# Antibody Fv design against Cmr5

The target was the CRISPR type III-B/RAMP module-associated protein Cmr5 from Chloroflexota, possibly a single domain of it.

Target sequence: MKTIEQELAKQVYDRVETFAEAHPVKDCPERKKYGGLAHKLPILVRTAGLAEALAFAQSRKKDEHRDKMLDDLAQALGKTDRNALADASRRAGLQEYVRLTRRTMLALKWFKRFAQSVLEVEATDEGDERGGS

Starting Fv, numbered sequentially along each chain (H: heavy, L: light): VH: QVQLVQSGAEVKKPGSSVKVSCKAFGGTYSLFSSSWVRQAPGQGLEWMGRINLEYGFTNYAQKFQGRVTLIADKSTNTAYMELSSLRSEDTAVYYCAGGFASSTPSADAIWGQGTMVTVSS VL: DIQMTQSPSSLSASVGDRVTITCRASQGVDRYAAWYQQKPEKAPKSLIYAASYLWSGVPSRFSGSGSGTDFTLTISSLQPEDFATYYCQQREVSPYTFGGGTKVEIK

Predicted starting complex, target first:
Amino acid sequence: MKTIEQELAKQVYDRVETFAEAHPVKDCPERKKYGGLAHKLPILVRTAGLAEALAFAQSRKKDEHRDKMLDDLAQALGKTDRNALADASRRAGLQEYVRLTRRTMLALKWFKRFAQSVLEVEATDEGDERGGS
Amino acid sequence: QVQLVQSGAEVKKPGSSVKVSCKAFGGTYSLFSSSWVRQAPGQGLEWMGRINLEYGFTNYAQKFQGRVTLIADKSTNTAYMELSSLRSEDTAVYYCAGGFASSTPSADAIWGQGTMVTVSS
Amino acid sequence: DIQMTQSPSSLSASVGDRVTITCRASQGVDRYAAWYQQKPEKAPKSLIYAASYLWSGVPSRFSGSGSGTDFTLTISSLQPEDFATYYCQQREVSPYTFGGGTKVEIK
């Protein structure tokens, strides 16, 4: 494990663990919303690119737990909040955008991993309203 | 019933090190995280640090940074706390506390019995 | 570090009394607060997590409330086994600091 990857994994772990403690009930809607986005967002970045994926994630019905996941992602990447991350993605030059995308994908790998292992949210539980009942 | 069992009391000289163990017994749960808290005689609880047993991630209180080392041995379901450069003010009871089950790993649900460490010349 | 200021530092009460202990964080900690009970010469026992949820086996006379900076532990009808020291702890940001404790003594 590389030092940079170790630090990012720790930053993500600490945030997911904090969320888990505040929402400790297995299969609760809060975990499914947070963890569901953790599963979906890597797919969105791969298919639509970073800036569009972040804009899409914020453009639908507002949900504080999905917003918390985006803020946690931003803070793990050294940004103040989800808006700062999204702004950085739109303003970055090509080299910065590629670097930011790589770092975001690495962080999302850890968010997805910990959504499964800490929150116990599977890809089939990704905040689907039917799966939540 | 899950229990955390700590190693026995120790008497140490200033400048030496101590290593306290904390092992989970019973039940089907694995110890997921281990927190370390100390209590000097007549004083309150003081948080020292935490380690995640699966990934080895640690967080230390700045007061102990550089002197405390937390170690995880997932294979034996045991956590260790090593405190170096001991001083008389390190005389305290040292507790481990653990989080269990993958659904609630960060809450310190169960506490060990405590380990008295006395530092005197 | 986040300071957790607990009050009162001690109190005297009788069996059956309603007891209220408060804890104030030096900055917002959302609902990431916990409460512990410690009897003399014993390890702490976890009572409450996430400000208001009781651990399994904790009697329902215990309750917790609060978010942000202000948190409260309430014992609705004090029992003989509740004479102990109570600690709050914030768990949002490492180091996960404890309050100074509140000793509940028999009157």
């Amino acid at each position: 494990m590389k030092t940079i990857e170790q630090e990012l994994a720790k930053q993500v772990y600490d945030r997911v663990e904090t969320f888990a403690e505040a929402h400790p009930v297995k299969d609760c809607p809060e975990r499914k919303k947070y963890g569901g986005l953790a599963h979906k967002l890597p797919i969105l970045v791969r298919t639509a690119g970073l800036a569009e994926a972040l804009a899409f994630a914020q453009s639908r019905k507002k949900d504080e737990h999905r917003d918390k996941m985006l803020d946690d992602l931003a803070q793990a990447l050294g940004k103040t909040d989800r808006n700062a991350l999204a702004d950085a993605s739109r303003r970055a030059g090509l080299q910065e955008y590629v670097r930011l995308t790589r770092r975001t994908m690495l962080a999302l790998k850890w968010f997805k991993r910990f959504a499964q292992s800490v929150l116990e949210v599977e890809a089939t539980d990704e905040g689907d309203e039917r799966g939540g009942s | 019933q899950v229990q955390l069992v700590q190693s026995g009391a120790e008497v140490k000289k200033p400048g030496s090190s101590v290593k306290v163990s904390c092992k989970a017994f019973g039940g089907t749960y694995s110890l997921f995280s281990s927190s370390w808290v100390r209590q000097a005689p007549g004083q309150g609880l003081e948080w020292m640090g935490r380690i995640n047993l699966e990934y080895g991630f640690t967080n230390y209180a700045q007061k102990f940074q550089g002197r405390v080392t937390l170690i995880a041995d997932k294979s034996t379901n045991t956590a260790y706390m090593e405190l170096s450069s001991l001083r008389s003010e390190d005389t305290a009871v040292y507790y481990c506390a653990g989080g269990f089950a993958s659904s609630t790993p960060s809450a310190d649900a169960i506490w060990g019995q405590g380990t008295m460490v006395t530092v005197s010349s | 570090d986040i300071q957790m200021t607990q009050s009162p530092s001690s109190l005297s009460a009788s069996v059956g009394d309603r007891v209220t202990i408060t804890c104030r964080a030096s900055q917002g900690v959302d609902r990431y607060a916990a409460w512990y009970q410690q009897k003399p010469e014993k390890a702490p026992k976890s009572l409450i997590y996430a400000a208001s949820y009781l651990w399994s086996g904790v009697p329902s006379r215990f309750s917790g409330s609060g978010s942000g900076t202000d948190f409260t532990l309430t014992i609705s009808s004090l029992q003989p086994e509740d004479f102990a020291t109570y600690y709050c702890q914030q768990r949002e940001v490492s180091p996960y600091t404890f309050g100074g404790g509140t000793k509940v003594e028999i009157k």

All structures and binding effects described here were predicted by computation, and none should be taken as an experimental finding.

## CDR-H2 and CDR-H3

Trial 1 made H:N59E in CDR-H2, where the asparagine hydrogen-bonded to target K10 and D14. Applied to the starting design, the substitution was predicted to be highly detrimental to binding. The variant could not be placed reliably on the target. An amide can both donate and accept hydrogen bonds, which suits a neighbouring lysine and aspartate, whereas the longer, negatively charged glutamate probably repelled D14.

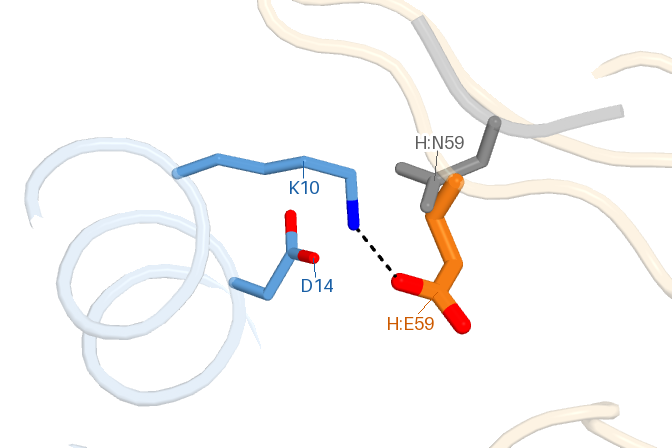
H:N59E beside target K10 and D14, with the old side chain in gray, the new one in orange and target residues in blue. The close-ups each come from a single predicted structure, whose polar contacts are dashed; the text goes by what most predictions agree on, which may be fewer bonds.

Trial 2 combined H:S102Y/H:S103Y in CDR-H3. H:S102 had only grazed target E120, and H:S103 had lightly brushed target P24 and R31. The pair yielded a binder predicted to grip far less firmly than the parent, the best design up to that point. No dependable pose emerged. The rings may have been too bulky for this loop, although neither could be blamed individually.

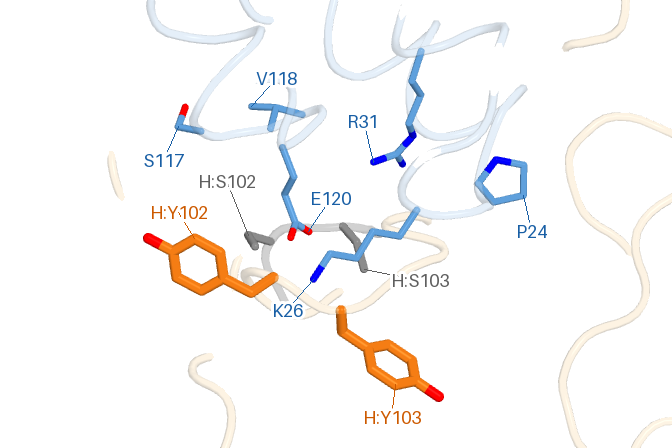
H:S102Y/H:S103Y among target P24, K26, R31, S117, V118 and E120.

Trial 3 made H:S102T, again replacing the serine at the fringe of target E120. For this variant, the modelled interface bound about as well as the parent's. The threonine formed no lasting target contact, so its extra methyl group apparently had little to gain or disturb.

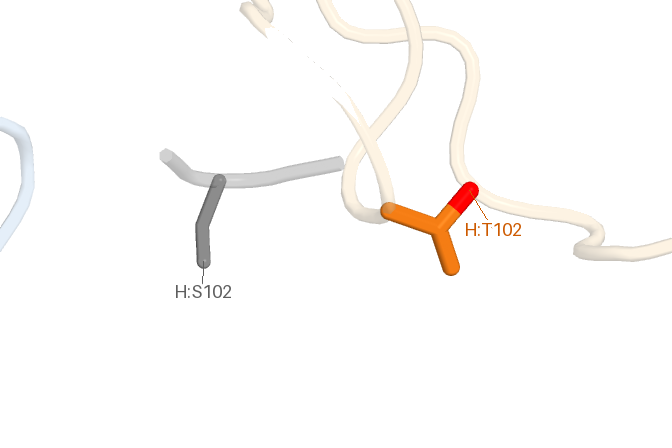
H:S102T, with the old binder laid onto the new pose and no target residue close enough to draw.

Trial 4 made H:P105N, replacing a CDR-H3 proline that rested against target V118. The substitution was predicted to be roughly neutral for binding. The asparagine had no consistent partner on the target, suggesting that the proline's small hydrophobic contact contributed little.

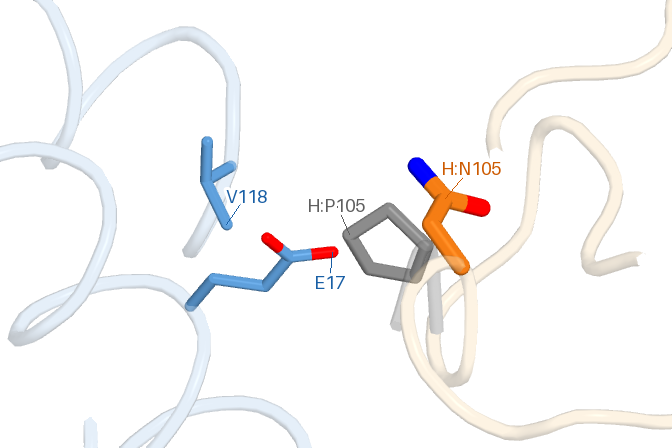
H:P105N near target E17 and V118.

Trial 5 made H:F57L in CDR-H2, where the phenylalanine lay against target A9, K10, Y13 and F114. This yielded a binder expected to hold the target much more weakly than the parent. Its position on the target was left uncertain. Leucine is also hydrophobic, but it probably could not cover this helical patch as a broad, flat ring did. The starting design remained the parent.

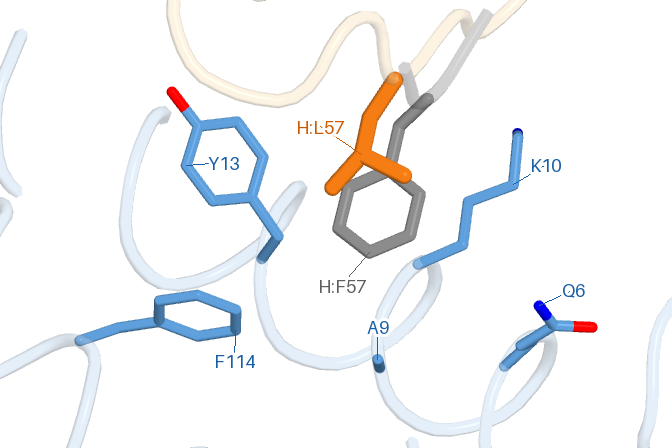
H:F57L with target Q6, A9, K10, Y13 and F114.

## CDR-L1 and the CDR-H3 loop

Trial 6 made L:R31Y in CDR-L1, where the arginine hydrogen-bonded to the backbone of target A22. For this variant, the interface was predicted to bind better, and it became the parent. The tyrosine lay against target H23 and hydrogen-bonded to it. Target K68 also joined the interface, forming salt bridges with L:D30 and L:E92 and touching L:Y32. The ring likely suited the histidine, and removing a positive charge may have let the lysine approach.

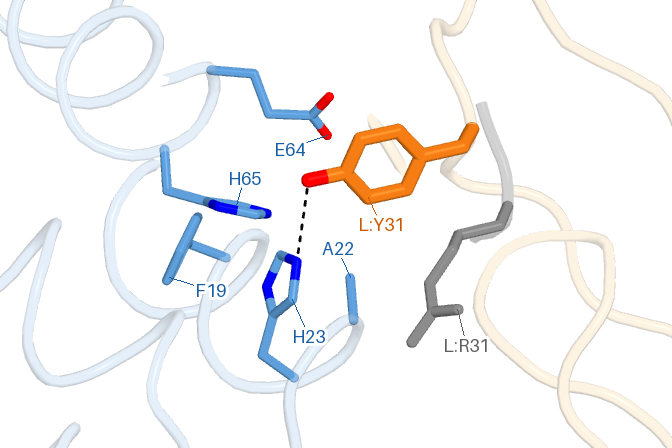
L:R31Y with target F19, A22, H23, E64 and H65.

Trial 7 combined H:S102N/H:S106D. In the new parent, H:S102 hydrogen-bonded to target E120, including through the backbone, while H:S106 only skimmed target P24. Together the substitutions were predicted to be severely detrimental, and the parent was kept. No trustworthy pose was found. An aspartate may have been unwelcome near target E17 and E21, which H:S106 had contacted in the starting design, but the asparagine could also have disrupted the bonding to E120.

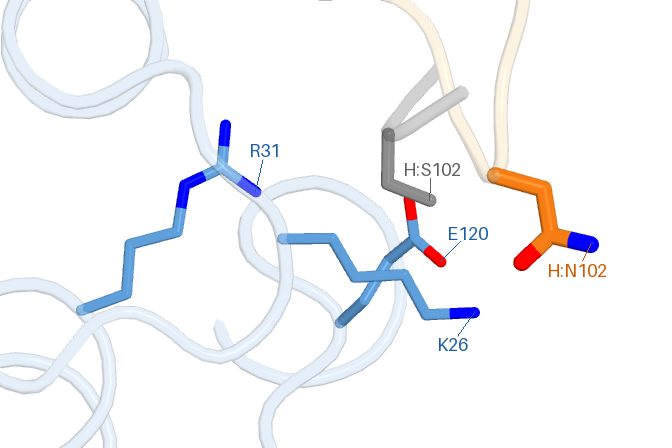
H:S102N near target K26, R31 and E120.

Trial 8 combined L:D30P/L:Y32Q. The aspartate had formed a salt bridge with target K68, and the tyrosine had leaned on target T18, A22 and K68. The pair yielded a binder predicted to grip less firmly than the parent, and it was set aside.

The proline made no persistent contact. The glutamine hydrogen-bonded to target E21 and the T18 backbone while lying against T18, E21 and A22, and L:Y53 reached target P24. Contacts from H:F32 to target V118, H:R50 to target E17 and H:Y55 to target S117 disappeared. The lost salt bridge or a proline-stiffened loop might explain the decline, but neither substitution was tested alone.

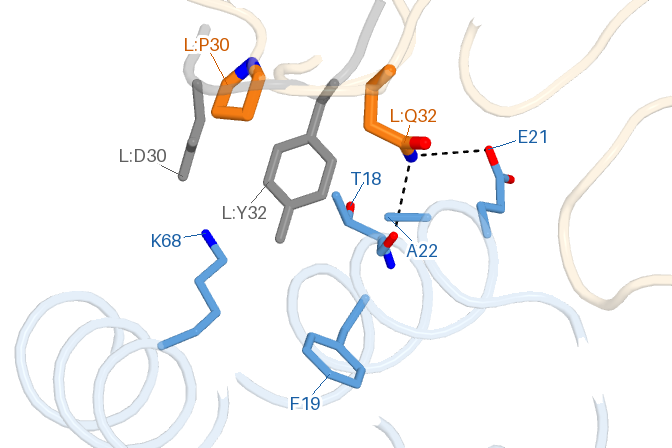
L:D30P/L:Y32Q with target T18, F19, E21, A22 and K68.

Trial 9 made L:Y32N, replacing the same tyrosine against target T18, A22 and K68. For this variant, the computed interface bound far better, and it took over as the parent. The asparagine hydrogen-bonded to the backbones of target T18 and A22 and nestled against E21 and A22. The pose shifted, bringing L:A50 onto target P24 and adding hydrogen bonds from H:S106 to target E17 and from the H:S103 backbone to target R31.

The heavy-chain contacts lost in trial 8 vanished here too, so their loss alone was unlikely to explain that result. A short amide probably let CDR-L1 settle closer to the end of the target helix than the bulky ring had allowed.

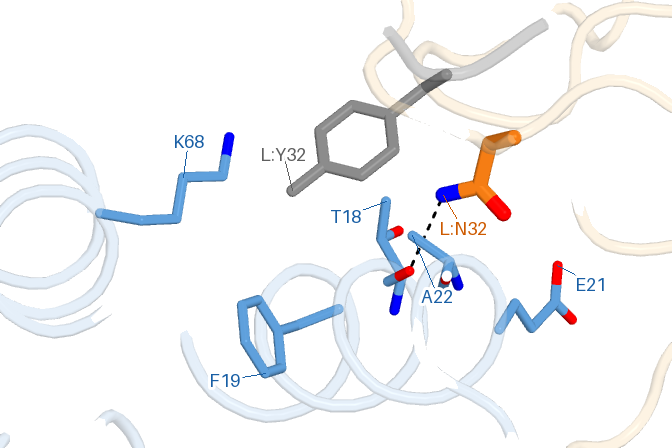
L:Y32N with target T18, F19, E21, A22 and K68.

## The heavy chain along the Y13 to E21 helix

Trial 10 made H:F32S in CDR-H1, where the ring made only glancing contact with target Y13 and E17. The substitution was predicted to be about neutral for binding and was not adopted. The serine did not engage the target consistently, and the H:S103 backbone bond to target R31 was lost. In this pose, the phenylalanine seemed to be peripheral.

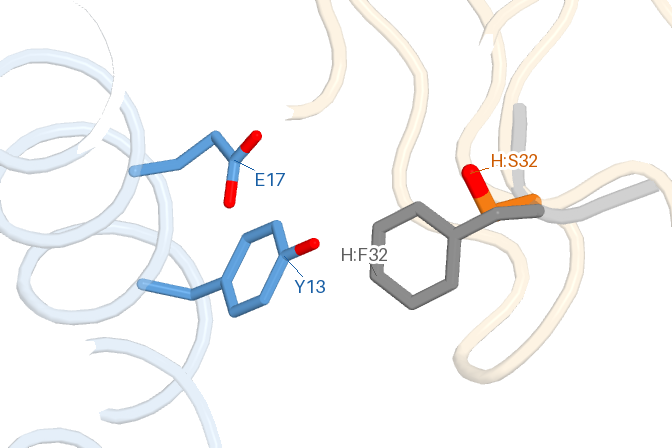
H:F32S near target Y13 and E17.

Trial 11 made H:F57I, at a ring that now covered target A9, K10 and Y13. This yielded a binder predicted to grip far less firmly than the parent. The variant had no well-defined placement on the target. With leucine and isoleucine both faring badly, in different parents, aromatic shape appeared to matter beyond hydrophobicity.

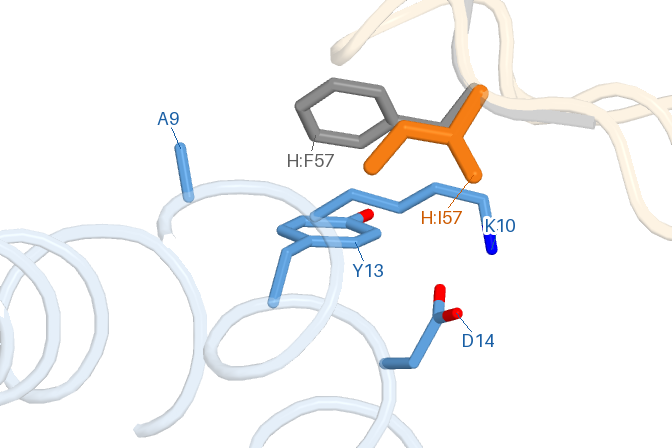
H:F57I laid onto the earlier design's pose, with target A9, K10, Y13 and D14.

Trial 12 made H:A107V in CDR-H3, where the alanine scarcely reached target E21. For this variant, the interface was predicted to bind much as before. The valine sat against E21, while the H:S103 bond to target R31 dropped out. Extra nonpolar surface probably offered little beside a charged side chain.

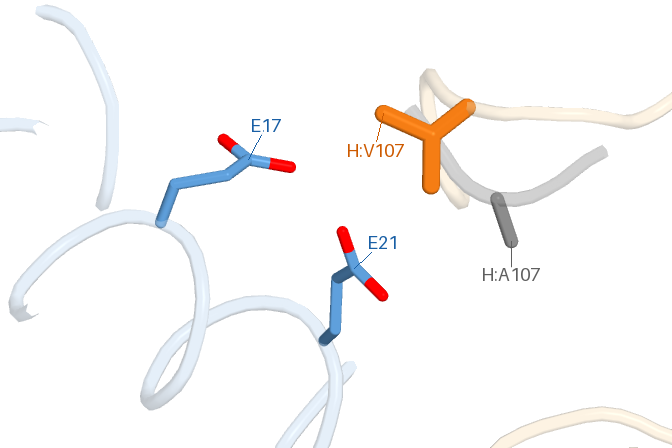
H:A107V near target E17 and E21.

Trial 13 made H:N52V in CDR-H2, where the asparagine both touched and hydrogen-bonded to target Y13. The substitution was predicted to leave binding essentially unchanged. The valine kept the contact without the hydrogen bond, and H:F32 also settled against Y13. The bond was apparently dispensable, or added packing made up for it. The parent was still the design from trial 9.

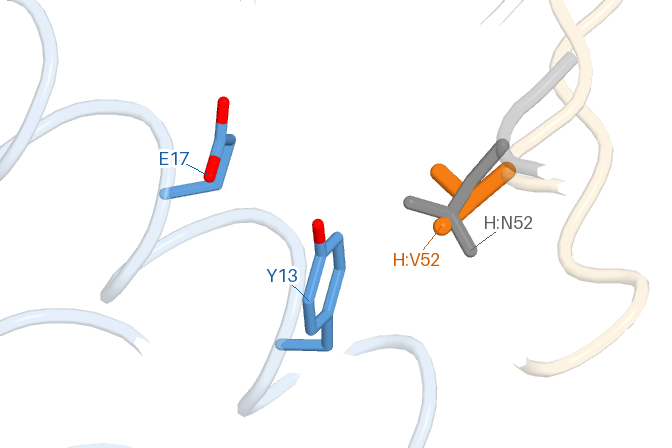
H:N52V near target Y13 and E17.

## Heavy and light loops across the site

Trial 14 combined H:Y55D/L:Y31R, the latter restoring the original arginine. H:Y55 had rested on target Y13 and F114, and L:Y31 on target A22 and H23. The pair yielded a binder expected to grip far more weakly than the parent, and it was dropped. No credible pose was obtained. A carboxylate would be a poor partner for an aromatic patch, and trial 6 had already favored tyrosine at L:31, so both substitutions may have contributed.

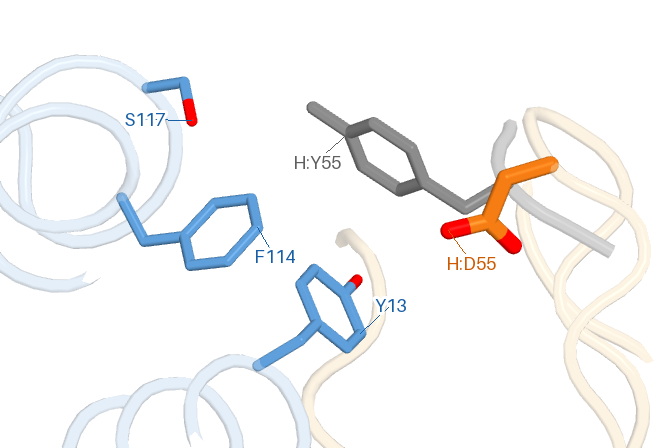
H:Y55D laid onto the earlier design's pose, with target Y13, F114 and S117.

Trial 15 combined H:S106R/L:E92Y. The serine had hydrogen-bonded to target E17, and the CDR-L3 glutamate had formed a salt bridge with target K68. For this variant, the interface was predicted to bind better, and both substitutions were kept.

The arginine hydrogen-bonded to the backbone of target S117, and the tyrosine lay against target T18. The bonds from H:S103 to target R31 and from L:N32 to the target A22 backbone were lost. Added packing and a more positive charge facing an acidic surface may both have helped, although the arginine formed no salt bridge and neither substitution was isolated.

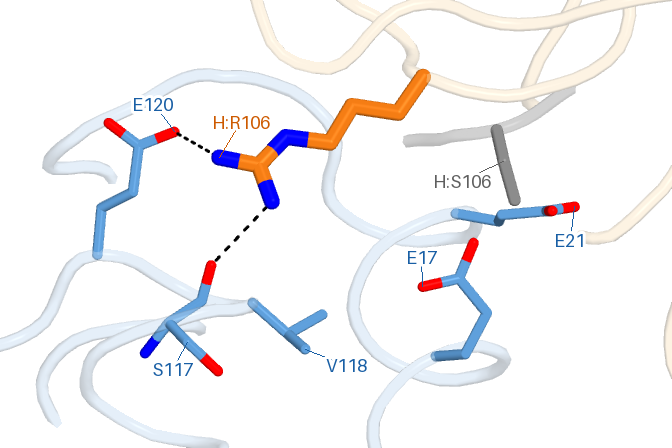
H:S106R with target E17, E21, S117, V118 and E120.

## The whole complex

The best design came from trial 15 and carried H:S106R/L:R31Y/L:Y32N/L:E92Y. Its interface was modelled with confidence, and it was predicted to bind far better than the starting design.

Best design: VH: QVQLVQSGAEVKKPGSSVKVSCKAFGGTYSLFSSSWVRQAPGQGLEWMGRINLEYGFTNYAQKFQGRVTLIADKSTNTAYMELSSLRSEDTAVYYCAGGFASSTPRADAIWGQGTMVTVSS VL: DIQMTQSPSSLSASVGDRVTITCRASQGVDYNAAWYQQKPEKAPKSLIYAASYLWSGVPSRFSGSGSGTDFTLTISSLQPEDFATYYCQQRYVSPYTFGGGTKVEIK

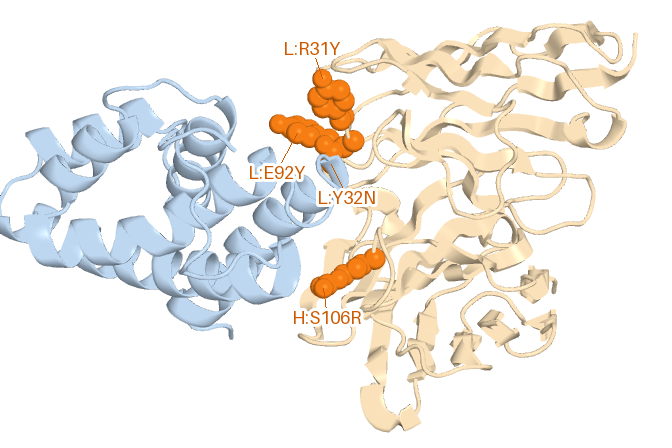
The whole final complex, with the target in pale blue, the binder in pale orange and side chains that differ from the start as orange spheres.

## What Cmr5 wants from a binder

The predictions favored aromatic cover of target A9, K10, Y13 and F114, supplied by H:F57 and, on less direct evidence, H:Y55. Beside them, the neutral amide of H:N59 bonded to target D14. Target E21 formed salt bridges with H:R50 and L:R91, and target P24 was cradled by H:T104, L:Y49, L:A50 and L:Y53, though none of these binder residues was varied.

The clearest predicted gains came near target T18 and A22, from a tyrosine at L:31 and a short, backbone-bonding asparagine at L:32. H:R106 and L:Y92 were favored as a pair, even at the cost of a salt bridge to target K68. H:F32, H:N52, H:P105 and H:A107 each tolerated the replacement tried.

The predictions argued against aliphatic replacements for H:F57 and glutamate at H:59. They also urged caution with aspartate at H:55 or H:106, proline at L:30 and paired rings at H:102 and H:103, all of which were seen only in combinations.